# Reading an antibody interface on an NTF2 family protein

The target is a bacterial protein of the nuclear transport factor 2 family, from the Terrabacteria group, and the sequence may represent just one domain. Its site consists largely of loops, with a helix and strands alongside, and mixes aromatic and proline side chains with charged ones.

Target sequence: MSLLADHVRRFNEGVRTGDFSTMAAAFTEDAEMHFEGVPAGPFLGRDAIEAAYREQPPDDEVEIIGSEERDGVVIARYAWRRDNGRKAGEMRLYPRNRHIRKLVVTFE

Starting antibody Fv: VH: EVQLVESGGGLVQPGGSLRLSCAASGFTFSRYNMHWVRQAPGKGLEWVAYINPRSGSTSYADSVKGRFTISADTSKNTAYLQMNSLRAEDTAVYYCARSDSGFPFGEWLAYWGQGTLVTVSS VL: DIQMTQSPSSLSASVGDRVTITCRASQSIVIFVAWYQQKPGKAPKLLIYSSNRLQSGVPSRFSGSRSGTDFTLTISSLQPEDFATYYCQQDLYPPYTFGQGTKVEIK

The two are predicted to dock like this:
């Protein structure tokens, strides 16, 4: 299906199982993961991304409450599953072919 | 049901040592960070240390660095706090807690034990 | 180290009152604040995490908000079981420091 839908599915599988290797494999080898407003990161490279999830795995699933595409960038509003649809932030997904080259996450 | 049970508190003289245990049940132990938080009589909460049982990664409050060591035994679902060179100001109720974590940050203490009292006195 | 300055140190209130407790972080911590309730002789209990997310099982009269480095816990209509001491904690970077606490007492 869409790269966004696949990412969310793989993220949520990782939350349930504790294993994020399948999610990380969907990133390009040189991928970047950024968190706006946080003075740490970015995480550079697929291996660094997987290591970050392994060190501090999220414990809630996410759902997409709206999305759009602009100039090849997927912009999605997300909510934590336990928050019953309340917007938690945005993710901006920069694809390369069928992989993720860059992901930017915000917190509200 | 998540349960955390502390043990090993007691009376100890200044300069002495004590090891606290936190027996955990009701969750996959290695998946979550374990913390110690203390509260001196009539005082507020003070974070002490955490451990990631998978990686062995740790961090300590400045007030205890070099004297306290947090560890975990995943085969026993137990976290430990080895406390050396104890001082009067270490007198407190010691709580263990399991955090839930946000990604890549966030470390909120969702589950707490009932605490064990450590008294450091001559 | 990040310091959390909590105010007031104590307050008196009646059942049904709206109660507001604030914490100020000494530097930017984005959303990374948790709020805890503690009753005498008991362990703390998590109420709010990530500034405004309600922990499971916590009544909806509890809410949290953020404005810059100022964080607020609100109890919309105080109940008898809410008389307790409340703590904020920053949870962005270790050491994960707590505020000094706010004691909420019966007027």

Numbering runs sequentially along each chain. Every structure and binding outcome here is computed, not measured.

## CDR-H3 and the light-chain loops

Q: Heavy-chain Ser101 rests against target Gln56. What does S101N do?

A: The replacement is predicted to be neutral, so the starting design remains the running best. Asn101 hydrogen-bonds to the backbone of target Pro57 and, through its own backbone, to Asp59. These bonds may simply offset the lost Gln56 contact.

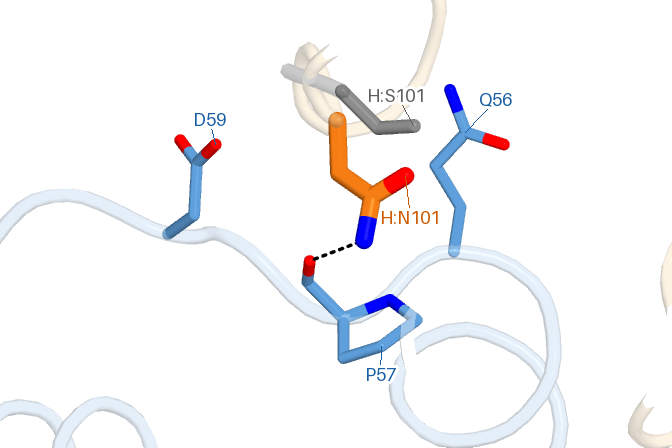
Heavy-chain S101N beside target Gln56, Pro57 and Asp59, with the old side chain gray, the new one orange and target residues blue. In every panel, a dashed line is a polar contact in that particular model; the text follows the consensus of the predictions, so the two can differ.

Q: Light-chain Arg53 forms salt bridges with target Asp60 and Asp83 and lies against Trp80, near the like-charged Arg82. How does R53Q fare?

A: It is predicted to be strongly deleterious, and no reliable pose emerges. Glutamine cannot form salt bridges, so pairing with the aspartates probably outweighs any repulsion from Arg82.

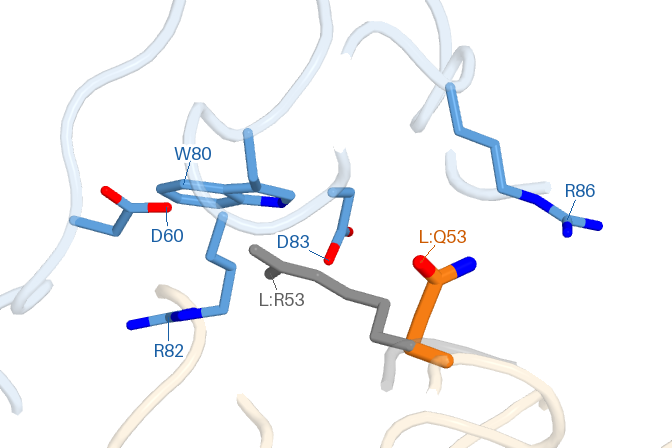
Light-chain R53Q with target Asp60, Trp80, Arg82, Asp83 and Arg86.

Q: Heavy-chain Arg54 hydrogen-bonds to the backbone of target Glu55, and the backbone of heavy-chain Gly102 to target Gln56. What follows from R54K/G102Y?

A: The mutant is predicted to bind more weakly, and its placement is uncertain. Tyrosine may crowd the loop, or lysine may lose arginine's bond; the pair cannot separate these explanations.

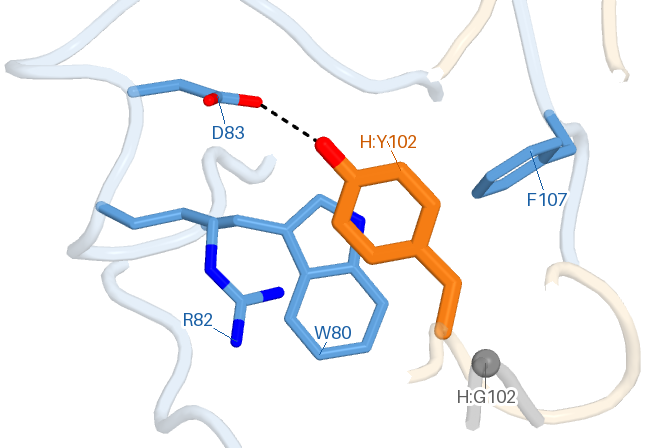
Heavy-chain G102Y with target Trp80, Arg82, Asp83 and Phe107.

Q: Light-chain Tyr93 sits against target Pro39. What about Y93N?

A: This is predicted to destabilize the complex, leaving no dependable pose. Aromatic rings stack well on proline, and a small polar amide is probably a poor substitute.

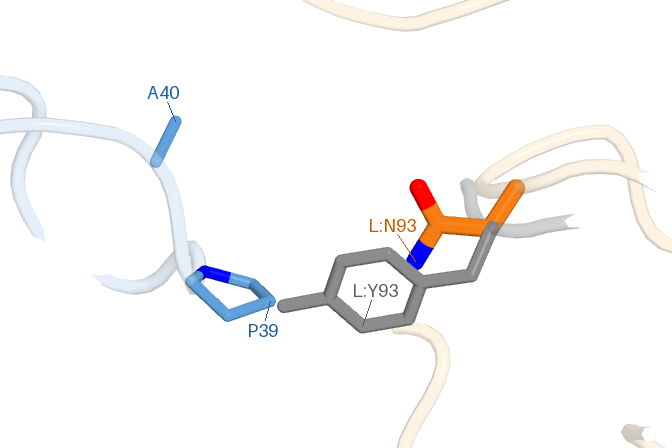
Light-chain Y93N beside target Pro39 and Ala40.

## The middle of CDR-H3

Q: Heavy-chain Ser101 contacts target Gln56, while light-chain Leu92 only grazes target Val38. What happens when heavy-chain S101G joins light-chain L92S?

A: Binding is predicted to be weaker, with no settled pose. Glycine may loosen the loop and serine removes nonpolar surface, but either could be responsible.

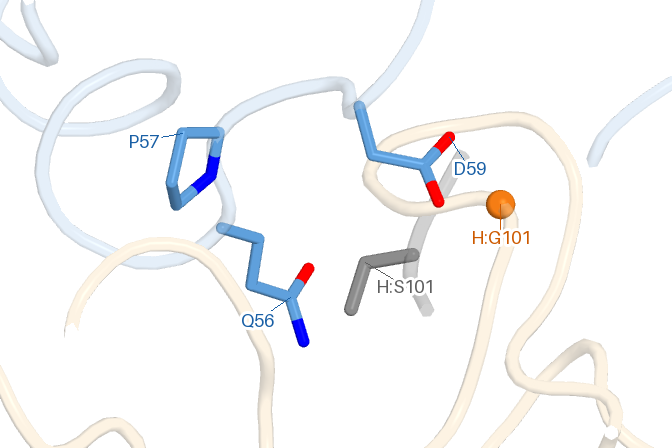
Heavy-chain S101G near target Gln56, Pro57 and Asp59.

Q: Next to Ser101 and its Gln56 contact, heavy-chain Phe103 nestles among target Met33, Phe35, Ala52, Tyr53 and Pro58. How does heavy-chain S101D/F103L compare?

A: The mutant is predicted to bind far more weakly and cannot be placed with confidence. Leucine may underfill the hydrophobic pocket, while aspartate brings negative charge toward target Asp59. Their shares are unknown.

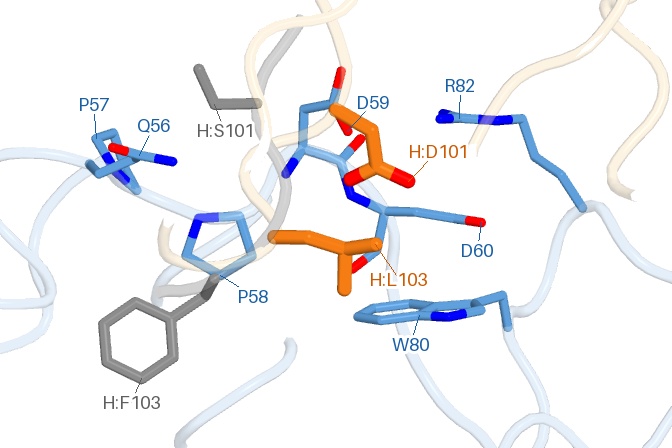
Heavy-chain S101D/F103L laid onto the earlier design's pose, with target Gln56, Pro57, Pro58, Asp59 and Asp60.

Q: Heavy-chain Gly102 bonds to target Gln56 through its backbone. What does G102M do alone?

A: It is predicted to be deleterious, and the pose is unresolved. Together with the tyrosine mutant, this suggests little room for a bulky side chain, or a backbone shape that suits glycine.

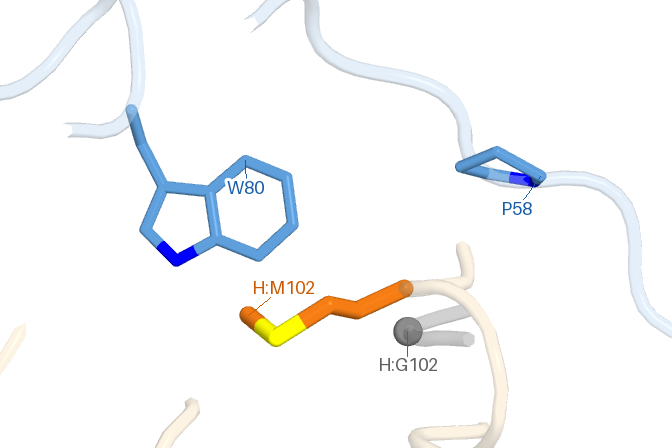
Heavy-chain G102M with target Pro58 and Trp80.

Q: Heavy-chain Pro104 lies against target Phe35 and Phe107. What is the effect of P104S?

A: The complex is predicted to be greatly destabilized, with no trustworthy pose. Proline offers the aromatics a compact nonpolar ring and restrains the loop; serine likely gives up both advantages.

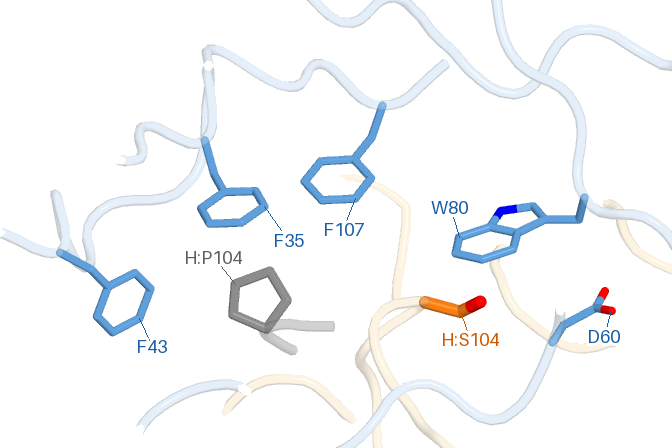
Heavy-chain P104S laid onto the earlier design's pose, with target Phe35, Trp80 and Phe107.

## The edges of the site

Q: Light-chain Tyr49, a framework residue, just brushes target Arg82. How does Y49K fare?

A: It is predicted to be deleterious, though with some doubt. Lys49 sits close to Arg82, so repulsion between positive charges may contribute.

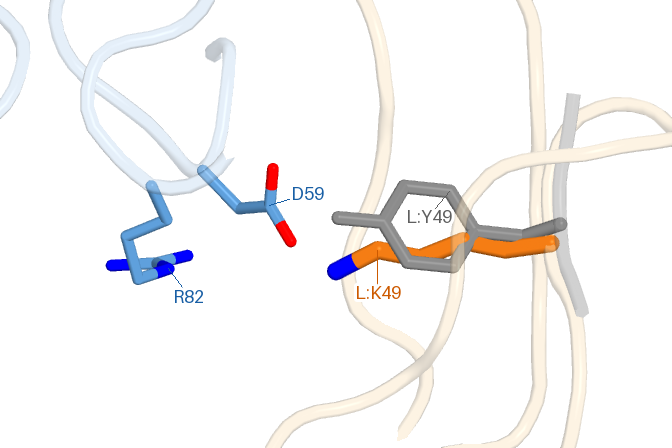
Light-chain Y49K near target Asp59 and Arg82.

Q: Heavy-chain Ser55 hydrogen-bonds to target Glu55. What comes of S55R?

A: The mutant is predicted to bind much more tightly and becomes the running best. Yet Arg55 makes only marginal contact with Glu55. Light-chain Asn52 gains packing against target Arg86, while some packing elsewhere is lost. The contacts do not explain so large a gain; longer-range attraction to the acidic site is one possibility.

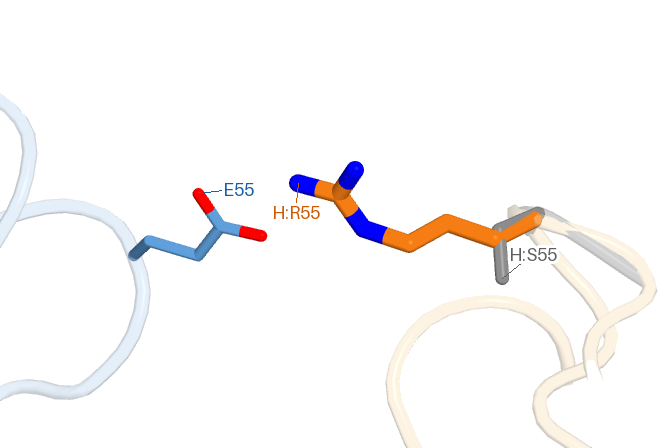
Heavy-chain S55R beside target Glu55, with the old binder laid onto the new pose.

Q: In the new running best, light-chain Tyr49 hydrogen-bonds to target Arg82. What does Y49L do?

A: It is predicted to be strongly deleterious. Leu49 keeps no stable target contact. Like lysine, it lacks tyrosine's ring and hydroxyl, which seem to suit the approach to Arg82.

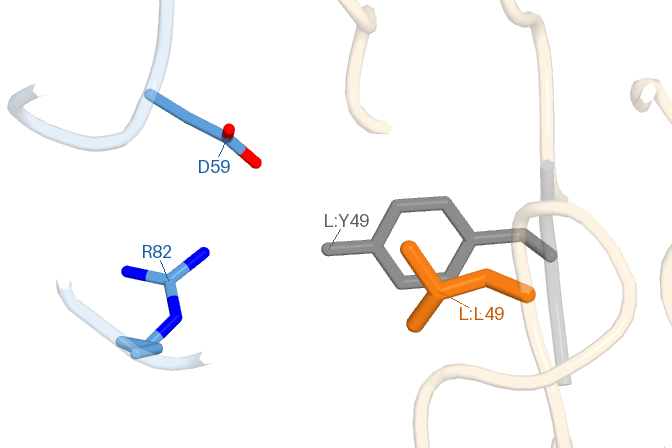
Light-chain Y49L near target Asp59 and Arg82.

Q: Light-chain Ile31 packs against target Phe107 and Glu108. What about its isomer, through I31L?

A: Weaker binding is predicted. Leu31 loses steady contact, and although new contacts form elsewhere, light-chain Tyr49 and Asn52 lose hydrogen bonds to target Arg82 and Arg86. Isoleucine's branching near the backbone may help seat the light chain.

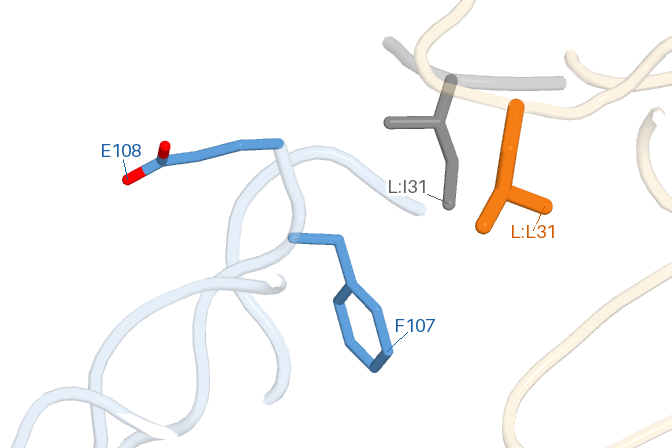
Light-chain I31L beside target Phe107 and Glu108.

## Around the target's Pro39 loop and helix

Q: Heavy-chain Asn33 has no lasting target contact, and light-chain Leu92 now rests on target Val38 and Pro39. What follows from heavy-chain N33Y with light-chain L92S?

A: The pair is predicted to destabilize the complex severely, and no convincing pose is found. Serine may forfeit hydrophobic packing, or tyrosine may crowd neighboring loops. Both mutants containing L92S lose ground, but neither isolates it.

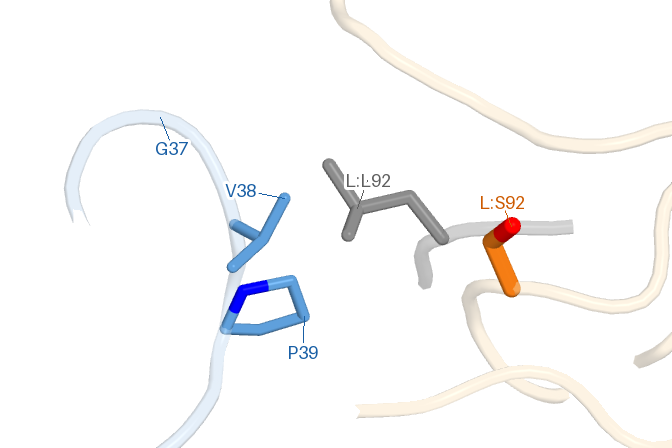
Light-chain L92S beside target Gly37, Val38 and Pro39.

Q: Heavy-chain Pro104 touches target Phe35, Ala40 and Phe107, with a backbone bond to Gln56. Light-chain Asn52 packs against target Arg86 and makes a backbone hydrogen bond with it. How does heavy-chain P104F with light-chain N52S fare?

A: Much weaker binding is predicted, without a reliable pose. As with P104S, losing proline's shape may matter, although N52S could also contribute.

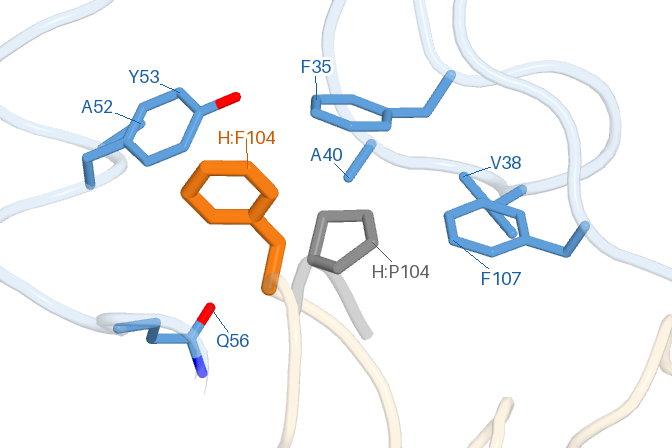
Heavy-chain P104F with target Phe35, Ala40, Gln56 and Phe107.

Q: Heavy-chain Arg54 now forms a salt bridge with target Glu55, and light-chain Tyr93 still lies on target Pro39. What do heavy-chain R54K and light-chain Y93F do together?

A: They are predicted to be strongly deleterious. Phe93 keeps the Pro39 contact, whereas Lys54 scarcely reaches Glu55. The lost salt bridge is a plausible cause, though the missing tyrosine hydroxyl cannot be excluded.

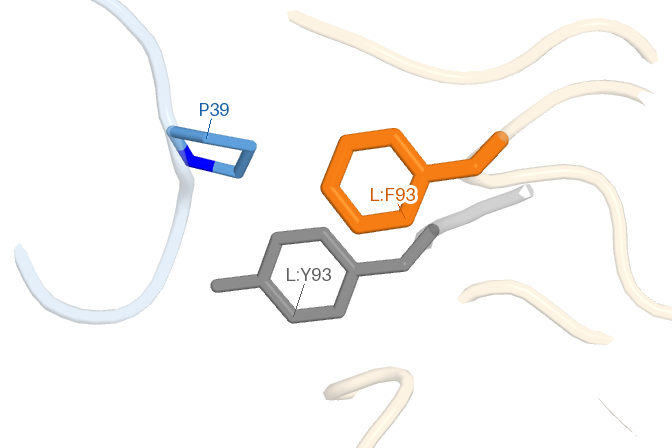
Light-chain Y93F against target Pro39.

## CDR-H3 and CDR-H1

Q: Heavy-chain Ser101 meets target Gln56, while heavy-chain Glu107 has no steady target contact. What is the effect of S101K/E107D?

A: The pair is predicted to be beneficial and is carried forward as the running best. Lys101 still packs on Gln56 and Asp107 still makes no steady contact, so the contacts offer no explanation. Lysine may favor the nearby target aspartates, or the shorter acid may adjust the loop.

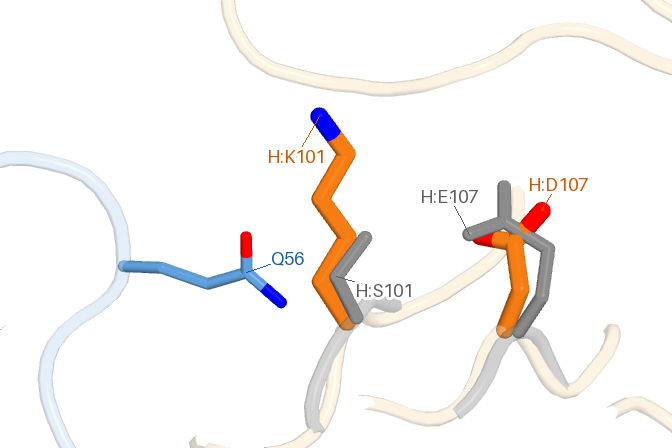
Heavy-chain S101K/E107D with target Gln56.

Q: Heavy-chain Arg31 lightly touches target Arg54, Glu55 and Pro57, and heavy-chain Phe103 packs among target Phe35, Tyr53, Pro57 and Pro58. How does R31H/F103M compare?

A: This mutant is predicted to bind more weakly. His31 holds no steady contact, and Met103 keeps three partners but loses Pro57. Flexible methionine, like leucine earlier, may fill the pocket less well than a ring, though neither replacement is tested alone.

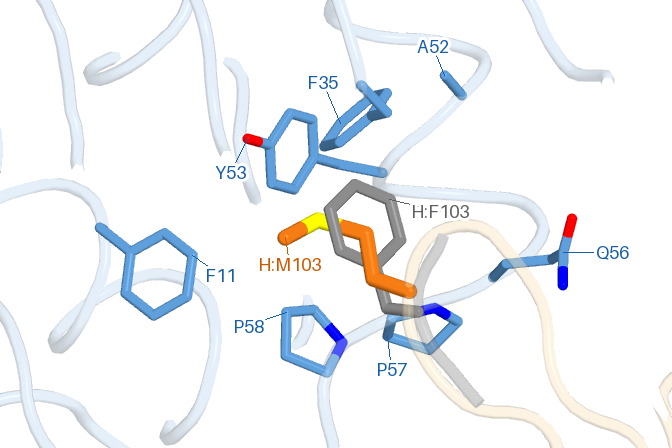
Heavy-chain F103M with target Phe35, Tyr53, Pro57 and Pro58.

## What the target asks of a binder

The best design overall carries heavy-chain S55R/S101K/E107D. It is predicted to bind far more tightly than the start, with moderate confidence in the modelled interface.

Final sequence: VH: EVQLVESGGGLVQPGGSLRLSCAASGFTFSRYNMHWVRQAPGKGLEWVAYINPRRGSTSYADSVKGRFTISADTSKNTAYLQMNSLRAEDTAVYYCARSDKGFPFGDWLAYWGQGTLVTVSS VL: DIQMTQSPSSLSASVGDRVTITCRASQSIVIFVAWYQQKPGKAPKLLIYSSNRLQSGVPSRFSGSRSGTDFTLTISSLQPEDFATYYCQQDLYPPYTFGQGTKVEIK

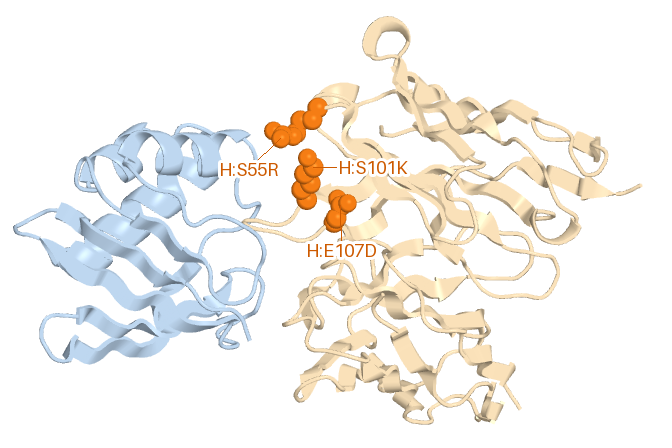
The final complex, with the target pale blue, the binder pale orange and side chains that differ from the start as orange spheres.

In the heavy chain, the predictions favor glycine at 102 beside target Gln56, proline at 104 against Phe35 and Phe107, and, less certainly, phenylalanine at 103 among Phe35, Tyr53, Pro57 and Pro58. They favor arginine at 55, probably arginine at 54, and Lys101 together with Asp107.

In the light chain, they favor Arg53 facing target Asp59, Asp60 and Asp83, Tyr49 beside Arg82, and Ile31 against Phe107 and Glu108. Target Pro39 appears to suit Tyr93 and perhaps Leu92.

The predictions argue against removing the charge at light-chain 53, adding bulk at heavy-chain 102, or trading the rings at heavy-chain 104 and light-chain 93 for small polar groups. Even a replacement as conservative as leucine for light-chain Ile31 is disfavored.